# Single changes to a nanobody against an Immunity protein 35 domain-containing protein

The target is a bacterial Immunity protein 35 domain-containing protein.

Target sequence: MVTRNQARHLVRSQLKGCTAEIGCEVEIIDSATLERPLGWVFFYQSREFLLTGNSSSRLAGNAPLIVNRHSGRISVTGTAEPVEEYIARYEASLASGAD

Starting nanobody, numbered sequentially along the chain: EVQLVESGGRLVRTGGSLRLSCAASGRTFSIDIMGWFRQAPGKEREVVAAIMRNGGRTWHADFVKGRFTISRDNAKNTVYLQMNSLKPEDTAVYYCAASRGPITKDRNANYWGQGTQVTVSS

Backbone model:
């Protein structure tokens, strides 16, 4: 099992490792973090956009990250649908035991 | 809800210094960013500086870089703007702002203070 803080660190490490691909520094939006029975859903955005509001710095396609409370595994959602749809499908897959 | 209370605005001479304070109260755990905006008469409100609530990362507009410094005291939920080498062009009402998610030039802040007047005389 992992704590919320450990889960946040795992996500932060993954995002930091992706800085070159993302093209900028990013920060987790802590006020948007969702807690679910399965774990947590973390949202992130470019640091520059968060601090300045400059629309040219705003990331698109920055899919939220789910962290499983028990395994610490990070699962990437998507941006084609509301995040709630990705969360619901993930939760259903765990509850069914199929995964 | 979040309430923001500014203090410290006053008349100062060119070249002088001034420190603005903004105390946040209420549901402050929901805030990601705090910052300072200013609005001079007949001008659009503009962002001056911003700070992350977590991590302490800051940003300063180019027109104040090297002269103004945003900082915070996490224990008191207070943000400061240290203003040095003040110029008449810095005369404005200064507003504290707090936001869930980004602060933008287009006023995408969730909470605002009442404003505090800074006047820089020549």
């Amino acid at each position: 099992m992992v704590t919320r803080n450990q889960a946040r660190h795992l996500v932060r490490s993954q995002l930091k490792g992706c800085t070159a691909e993302i093209g900028c520094e990013v920060e987790i939006i802590d006020s948007a973090t969702l807690e679910r029975p399965l774990g947590w859903v973390f949202f992130y955005q470019s640091r520059e956009f968060l601090l300045t509001g400059n629309s040219s710095s705003r990331l698109a396609g920055n899919a939220p990250l789910i962290v499983n409370r028990h395994s610490g595994r990070i699962s990437v959602t998507g941006t084609a649908e509301p995040v709630e749809e990705y969360i619901a499908r993930y939760e259903a897959s765990l509850a069914s035991g199929a995964d | 809800e979040v309430q923001l209370v500014e203090s410290g605005g006053r008349l100062v001479r060119t070249g002088g210094s001034l420190r603005l304070s903004c105390a946040a109260s209420g549901r402050t755990f929901s805030i990601d960013i705090m910052g300072w905006f200013r609005q001079a008469p007949g001008k659009e409100r503009e962002v001056v500086a911003a700070i992350m609530r977590n991590g302490g990362r800051t940003w300063h507009a180019d027109f104040v870089k090297g002269r103004f410094t945003i900082s915070r005291d996490n224990a008191k939920n207070t943000v400061y703007l240290q203003m040095n080498s003040l110029k008449p062009e810095d005369t404005a009402v200064y507003y504290c702002a707090a936001s869930r998610g980004p602060i933008t030039k287009d006023r995408n802040a969730n909470y605002w203070g009442q404003g505090t007047q800074v006047t820089v005389s020549s």

All structures and binding effects here are computed, not measured, so any of them may be mistaken.

Trial 1. T104V, in the nanobody's CDR3, ranks worse than the starting design. Valine has nearly the shape of threonine but replaces its hydroxyl with a methyl group, making the side chain wholly nonpolar. Neither version can be placed reliably on the target, so there are no contacts to explain the result. The starting design remains the parent, the best design so far and the one to which the next change is made.

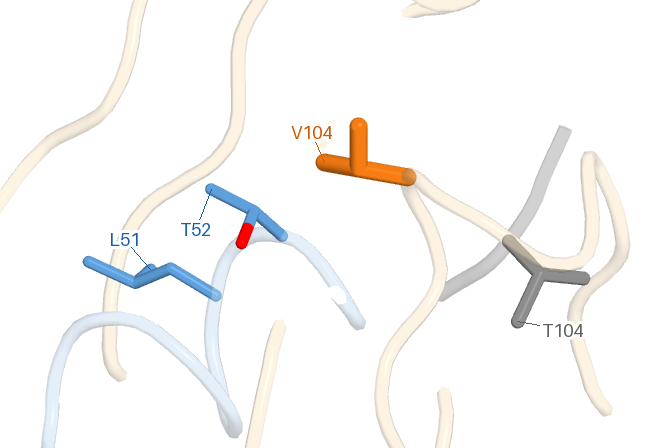
T104V is shown near target L51 and T52, with the old binder laid onto the new pose, the old side chain in gray, the new one in orange and target residues in blue. Only one of the repeated predictions is pictured each time, with dashes for its possible hydrogen bonds; the text counts only contacts that most of the models share.

Trial 2. The CDR1 change D32P also ranks worse. Proline removes a negative charge and the backbone NH, and it limits how the loop can bend. The binder's position is uncertain both before and after, which leaves open which of these effects matters. D32 stays.

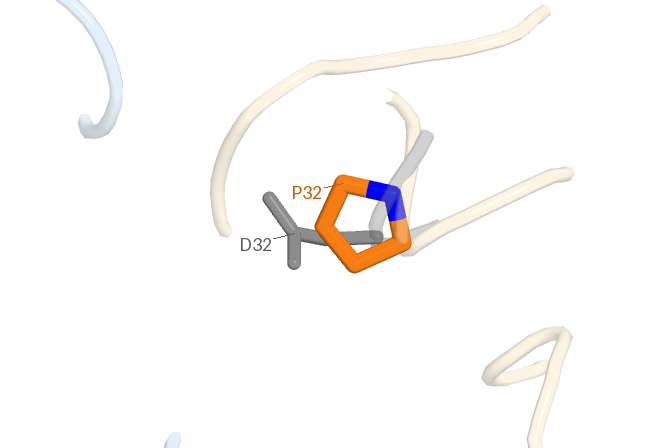
D32P is shown with the old binder laid onto the new pose and no target residue near enough to draw.

Trial 3. With G55S in CDR2, the design ranks better and becomes the parent. The model now settles on a definite complex, in which binder S55 just grazes target E27, a strand residue. So light a contact is unlikely to be the whole explanation. Giving glycine a side chain also narrows the backbone's choice of conformations, which may steady CDR2.

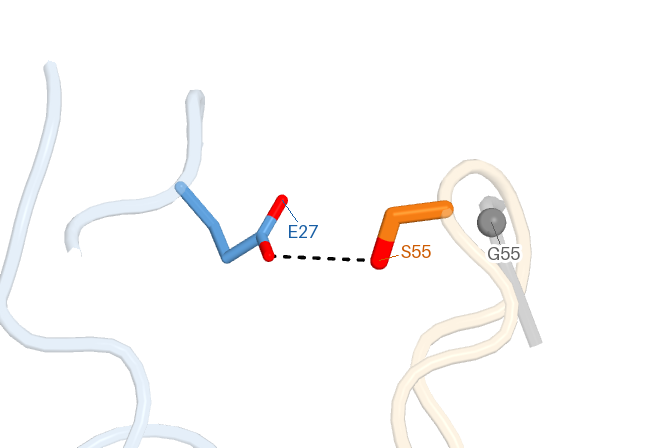
G55S is shown beside target E27.

Trial 4. Making K105M in CDR3 gives a design that ranks far worse than the new parent. Binder K105 holds no consistent contact with the target, yet with methionine there the complex can no longer be modelled with confidence. The lysine may help the loop's shape or favor its exposure to water, but the contacts do not tell us. The change is dropped.

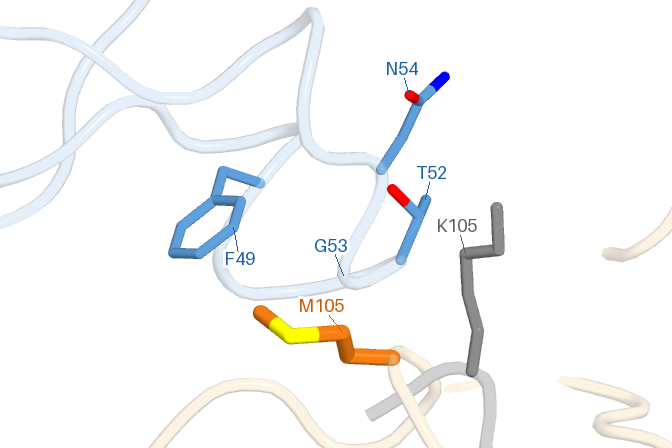
K105M is shown with target F49, T52, G53 and N54.

Trial 5. I33L, in CDR1, ranks far worse. In the parent, binder I33 rests against L50 and L51, neighboring leucines on a target helix, whereas the variant has no dependable placement. Leucine and isoleucine have the same atoms and similar hydrophobicity, but leucine branches one carbon farther from the backbone. This suggests that shape matters here as well as nonpolar character. The parent keeps I33.

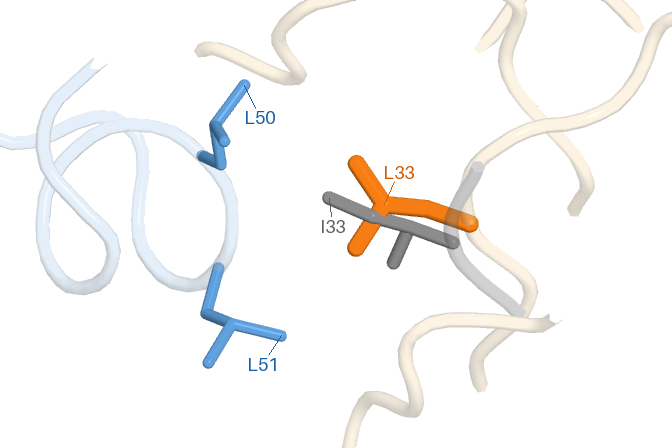
I33L is shown against target L50 and L51.

Trial 6. The design ranks worse with M52F in CDR2. Binder M52 lies against target E27 and L51, spanning the strand and the helix, and with phenylalanine the binding arrangement becomes uncertain. A plausible reading is that methionine's slender, flexible chain fits a space that suits a rigid ring less well. M52 is retained.

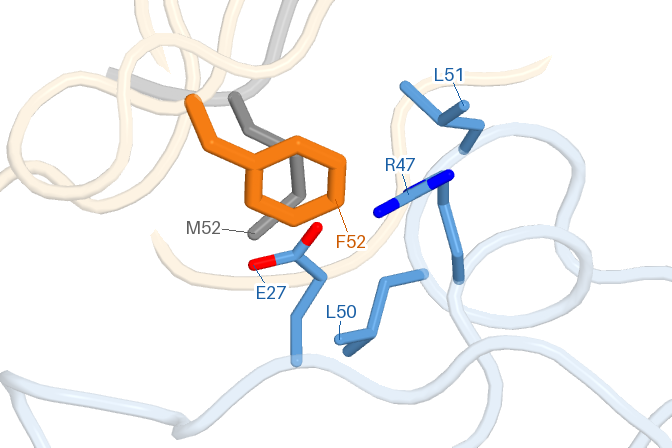
M52F is shown among target E27, R47, L50 and L51.

Trial 7. P102I, in CDR3, ranks far worse. The parent's proline sits against target F49 and L50, while the isoleucine variant finds no convincing position on the target. Isoleucine offers plenty of nonpolar surface, so hydrophobicity alone seems insufficient. Proline's compact ring, or the backbone turn it supports, may be what fits, and the parent keeps it.

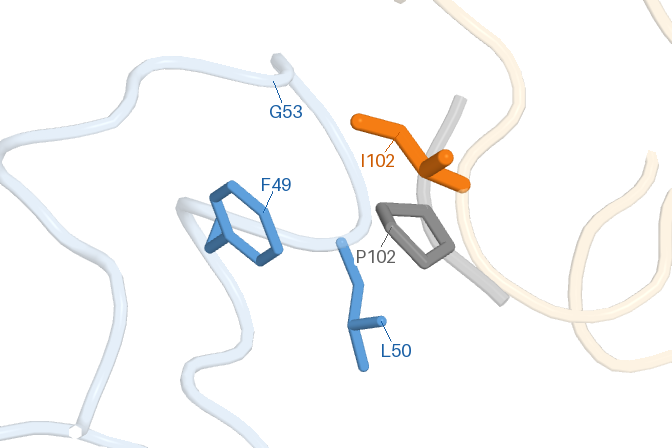
P102I is shown with target F49, L50 and G53.

Trial 8. At the same position, P102G ranks about the same as the parent. Proline's packing against target F49 and L50 shrinks to a glancing touch on L50. Binder I33 also loses its contact with target L50, and binder I103 no longer rests on target L51. These losses do not explain an unchanged rank. Taken with trial 7, the result suggests that position 102 tolerates a small residue able to follow the loop's turn more readily than a bulky, branched one. With no gain, the parent is unchanged.

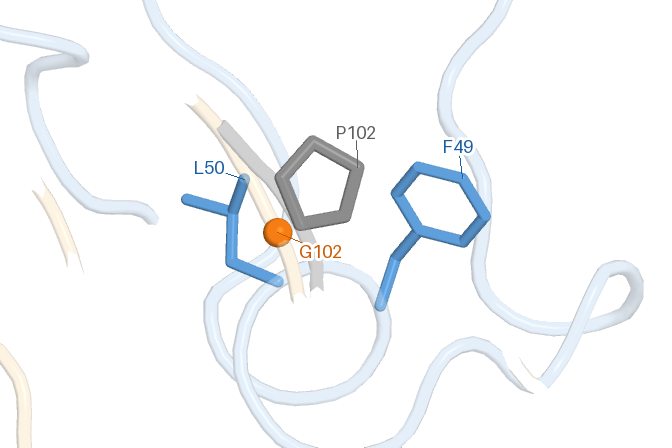
P102G is shown beside target F49 and L50.

Trial 9. R107P, farther along CDR3, ranks better. Neither the arginine nor the proline makes a lasting contact with the target, so the effect is presumably indirect. Proline may hold the loop in a useful shape, or removing the long, positively charged side chain may help, and this trial cannot separate the two. The parent now carries G55S and R107P.

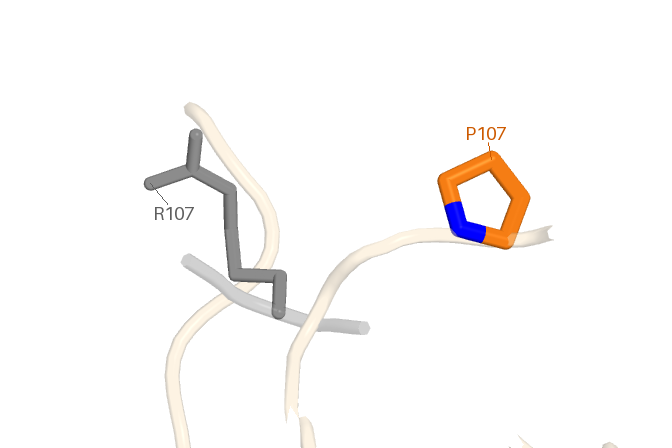
R107P is shown with the old binder laid onto the new pose, without any target residue close enough to appear.

Trial 10. Back in CDR1, I33V ranks far better. Valine keeps isoleucine's contacts with target L50 and L51, and new interactions appear around it. Binder D32 now lies against target I29, binder M52 reaches target L50, and binder S55 forms a hydrogen bond to target E27. Valine is one carbon smaller than isoleucine and, unlike the leucine of trial 5, still branches next to the backbone. The likely benefit is that CDR1 and CDR2 can settle closer to the target while the leucines stay covered. I33V joins G55S and R107P in the parent.

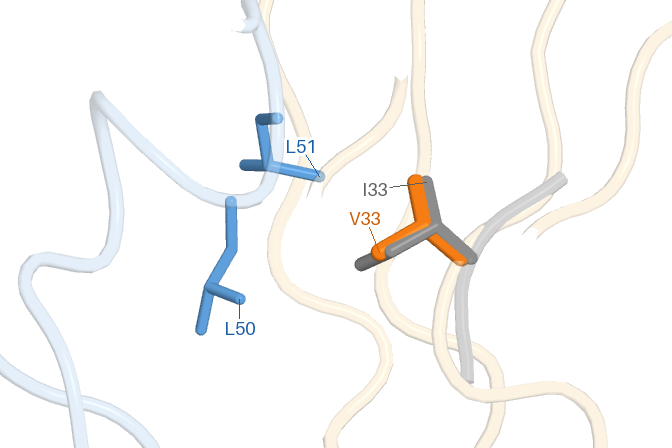
I33V is shown against target L50 and L51.

Trial 11. Against this parent, the CDR1 change D32M ranks far worse. Binder D32 nestles against target I29 and S31, hydrogen bonds to the backbone of target D30 and S31, and also bonds to the S31 side chain. With methionine, no trustworthy complex emerges. The change removes a negative charge close to target D30, which might look helpful, but methionine cannot reproduce the carboxylate's hydrogen bonding. Those bonds appear to outweigh any repulsion, and D32 stays.

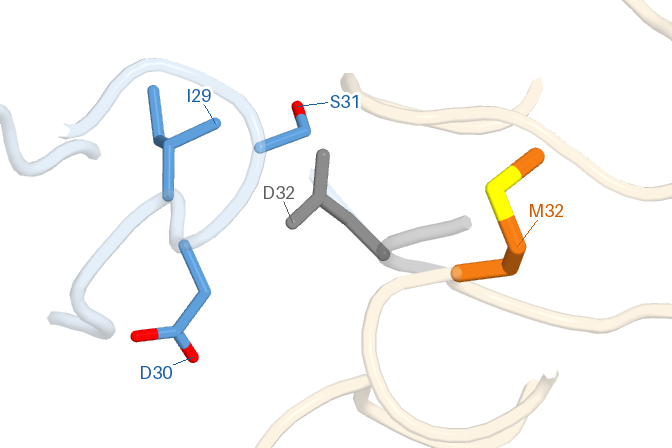
D32M is shown with target I29, D30 and S31, the variant laid onto the earlier design's pose.

Trial 12. S55A in CDR2 ranks worse. Removing the serine hydroxyl reduces the hydrogen bond with target E27 to a faint touch. Binder R57 gains a salt bridge to that glutamate, but it apparently does not make up the difference. Since alanine is also small and also restricts the backbone more than glycine, the hydroxyl itself seems to count in this parent. S55 is kept.

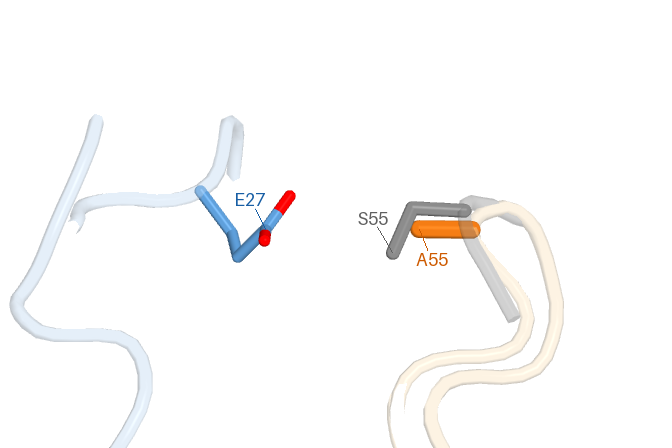
S55A is shown beside target E27.

Trial 13. Shortening a CDR3 side chain with I103V makes the design rank worse. Both residues form backbone-to-backbone hydrogen bonds with target L50 and G53, and both lie against target L51 and T52. The contact partners are the same and so do not account for the difference. Isoleucine's extra carbon may fill the space more completely. The substitution that helps at position 33 thus hurts here, and I103 remains.

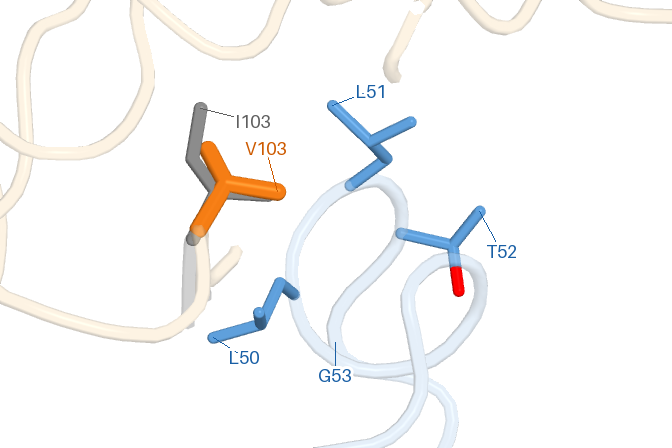
I103V is shown with target L50, L51, T52 and G53.

Trial 14. M52H, in CDR2, ranks far worse. The parent's methionine contacts target E27, L50 and L51, but histidine keeps only E27. Elsewhere, binder R100 comes to rest against target S31 without rescuing the design. A more polar, less flexible side chain is probably a poor partner for the target's leucines, and the change is discarded.

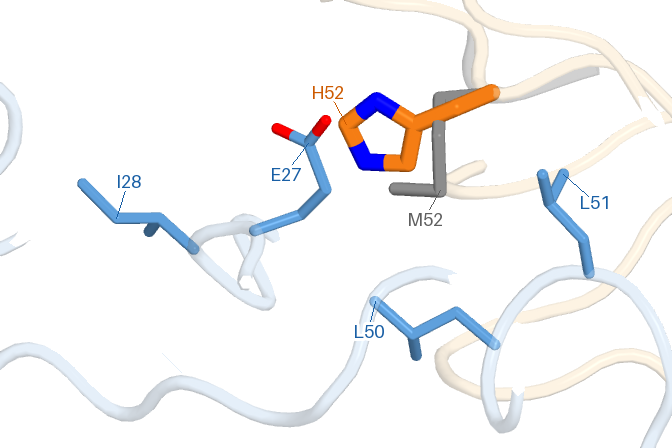
M52H is shown among target E27, I28, L50 and L51.

Trial 15. M52R likewise ranks far worse. Methionine's contacts with target E27, L50 and L51 give way to a complex too uncertain to interpret. Arginine could in principle pair with E27, but it would also bring a bulky, charged group to the leucines and near target R47. That mismatch is a possible cause of the drop. The parent keeps M52.

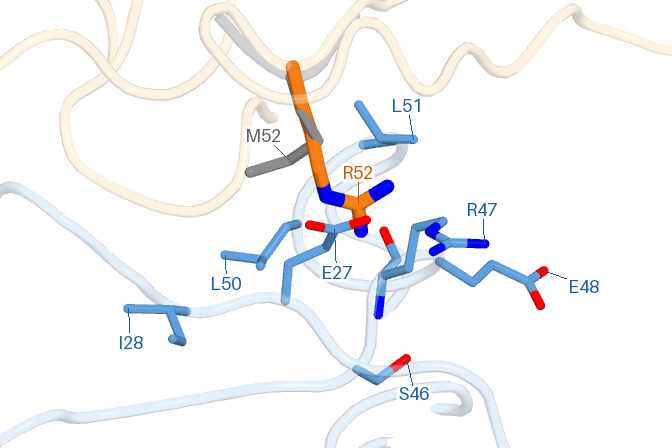
M52R is shown with target E27, I28, S46, R47, E48, L50 and L51, the variant laid onto the earlier design's pose.

Trial 16. M52F, repeated on a parent that now includes R107P and I33V, ranks far worse. This time the ring can be placed: it keeps methionine's contacts with target E27, L50 and L51 and also meets target R47. However, binder S55 loses its hydrogen bond to E27, while binder R57 forms a salt bridge there, the same exchange as in trial 12. The ring may disturb how CDR2 sits, so touching more of the target need not mean fitting it better. The change is not carried forward.

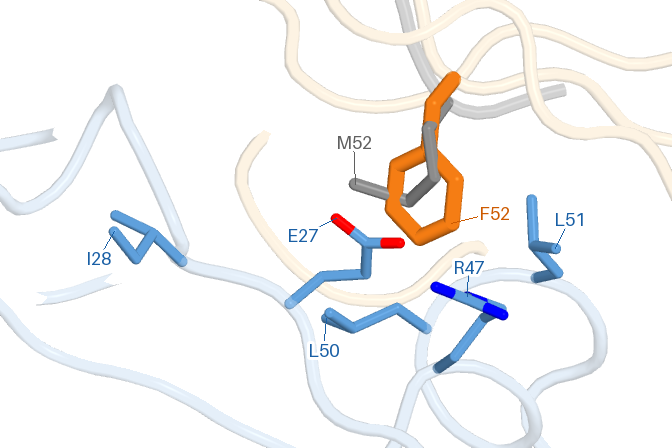
M52F is shown among target E27, I28, R47, L50 and L51.

The best design overall is the one from trial 10. It carries I33V, G55S and R107P, ranks far better than the start and has a confidently predicted interface.

Final sequence: EVQLVESGGRLVRTGGSLRLSCAASGRTFSIDVMGWFRQAPGKEREVVAAIMRNSGRTWHADFVKGRFTISRDNAKNTVYLQMNSLKPEDTAVYYCAASRGPITKDPNANYWGQGTQVTVSS

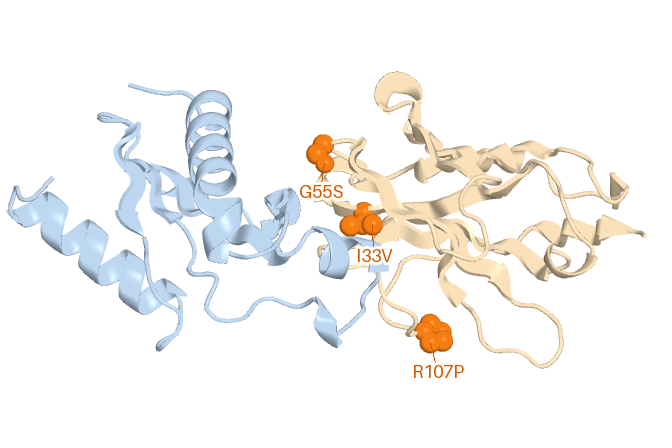
The whole final complex is shown with the target in pale blue, the binder in pale orange and the side chains that differ from the start as orange spheres.

The predictions favor a binder that covers the target's helical patch of F49, L50, L51 and T52 with nonpolar side chains of closely matched shape. On the binder, that means small, branched valine at 33, flexible methionine at 52 and isoleucine at 103, whose backbone also hydrogen bonds to target L50 and G53. Binder P102 adds packing, although glycine ranks about as well. Binder A50 and W59 complete the cover, but no trial tests them.

Beside that patch, the predictions favor short polar side chains: binder D32 for hydrogen bonds to target D30 and S31, and binder S55 for target E27. Binder N54 also hydrogen bonds to target D30, and binder R57 lies against target R47 despite their like charges, though neither position is varied. Away from steady contact, the preferred CDR3 has proline at 107 and keeps lysine at 105.

For predicted binding, the changes to avoid are leucine or isoleucine in place of V33, a ring or a charge at 52, isoleucine at 102, valine at 103, and loss of the hydrogen-bonding groups at 32 and 55. Added hydrophobicity is no general remedy, as T104V and K105M also suggest. The modelled interface does best when the packing on the target's leucines leaves the neighboring hydrogen bonds intact.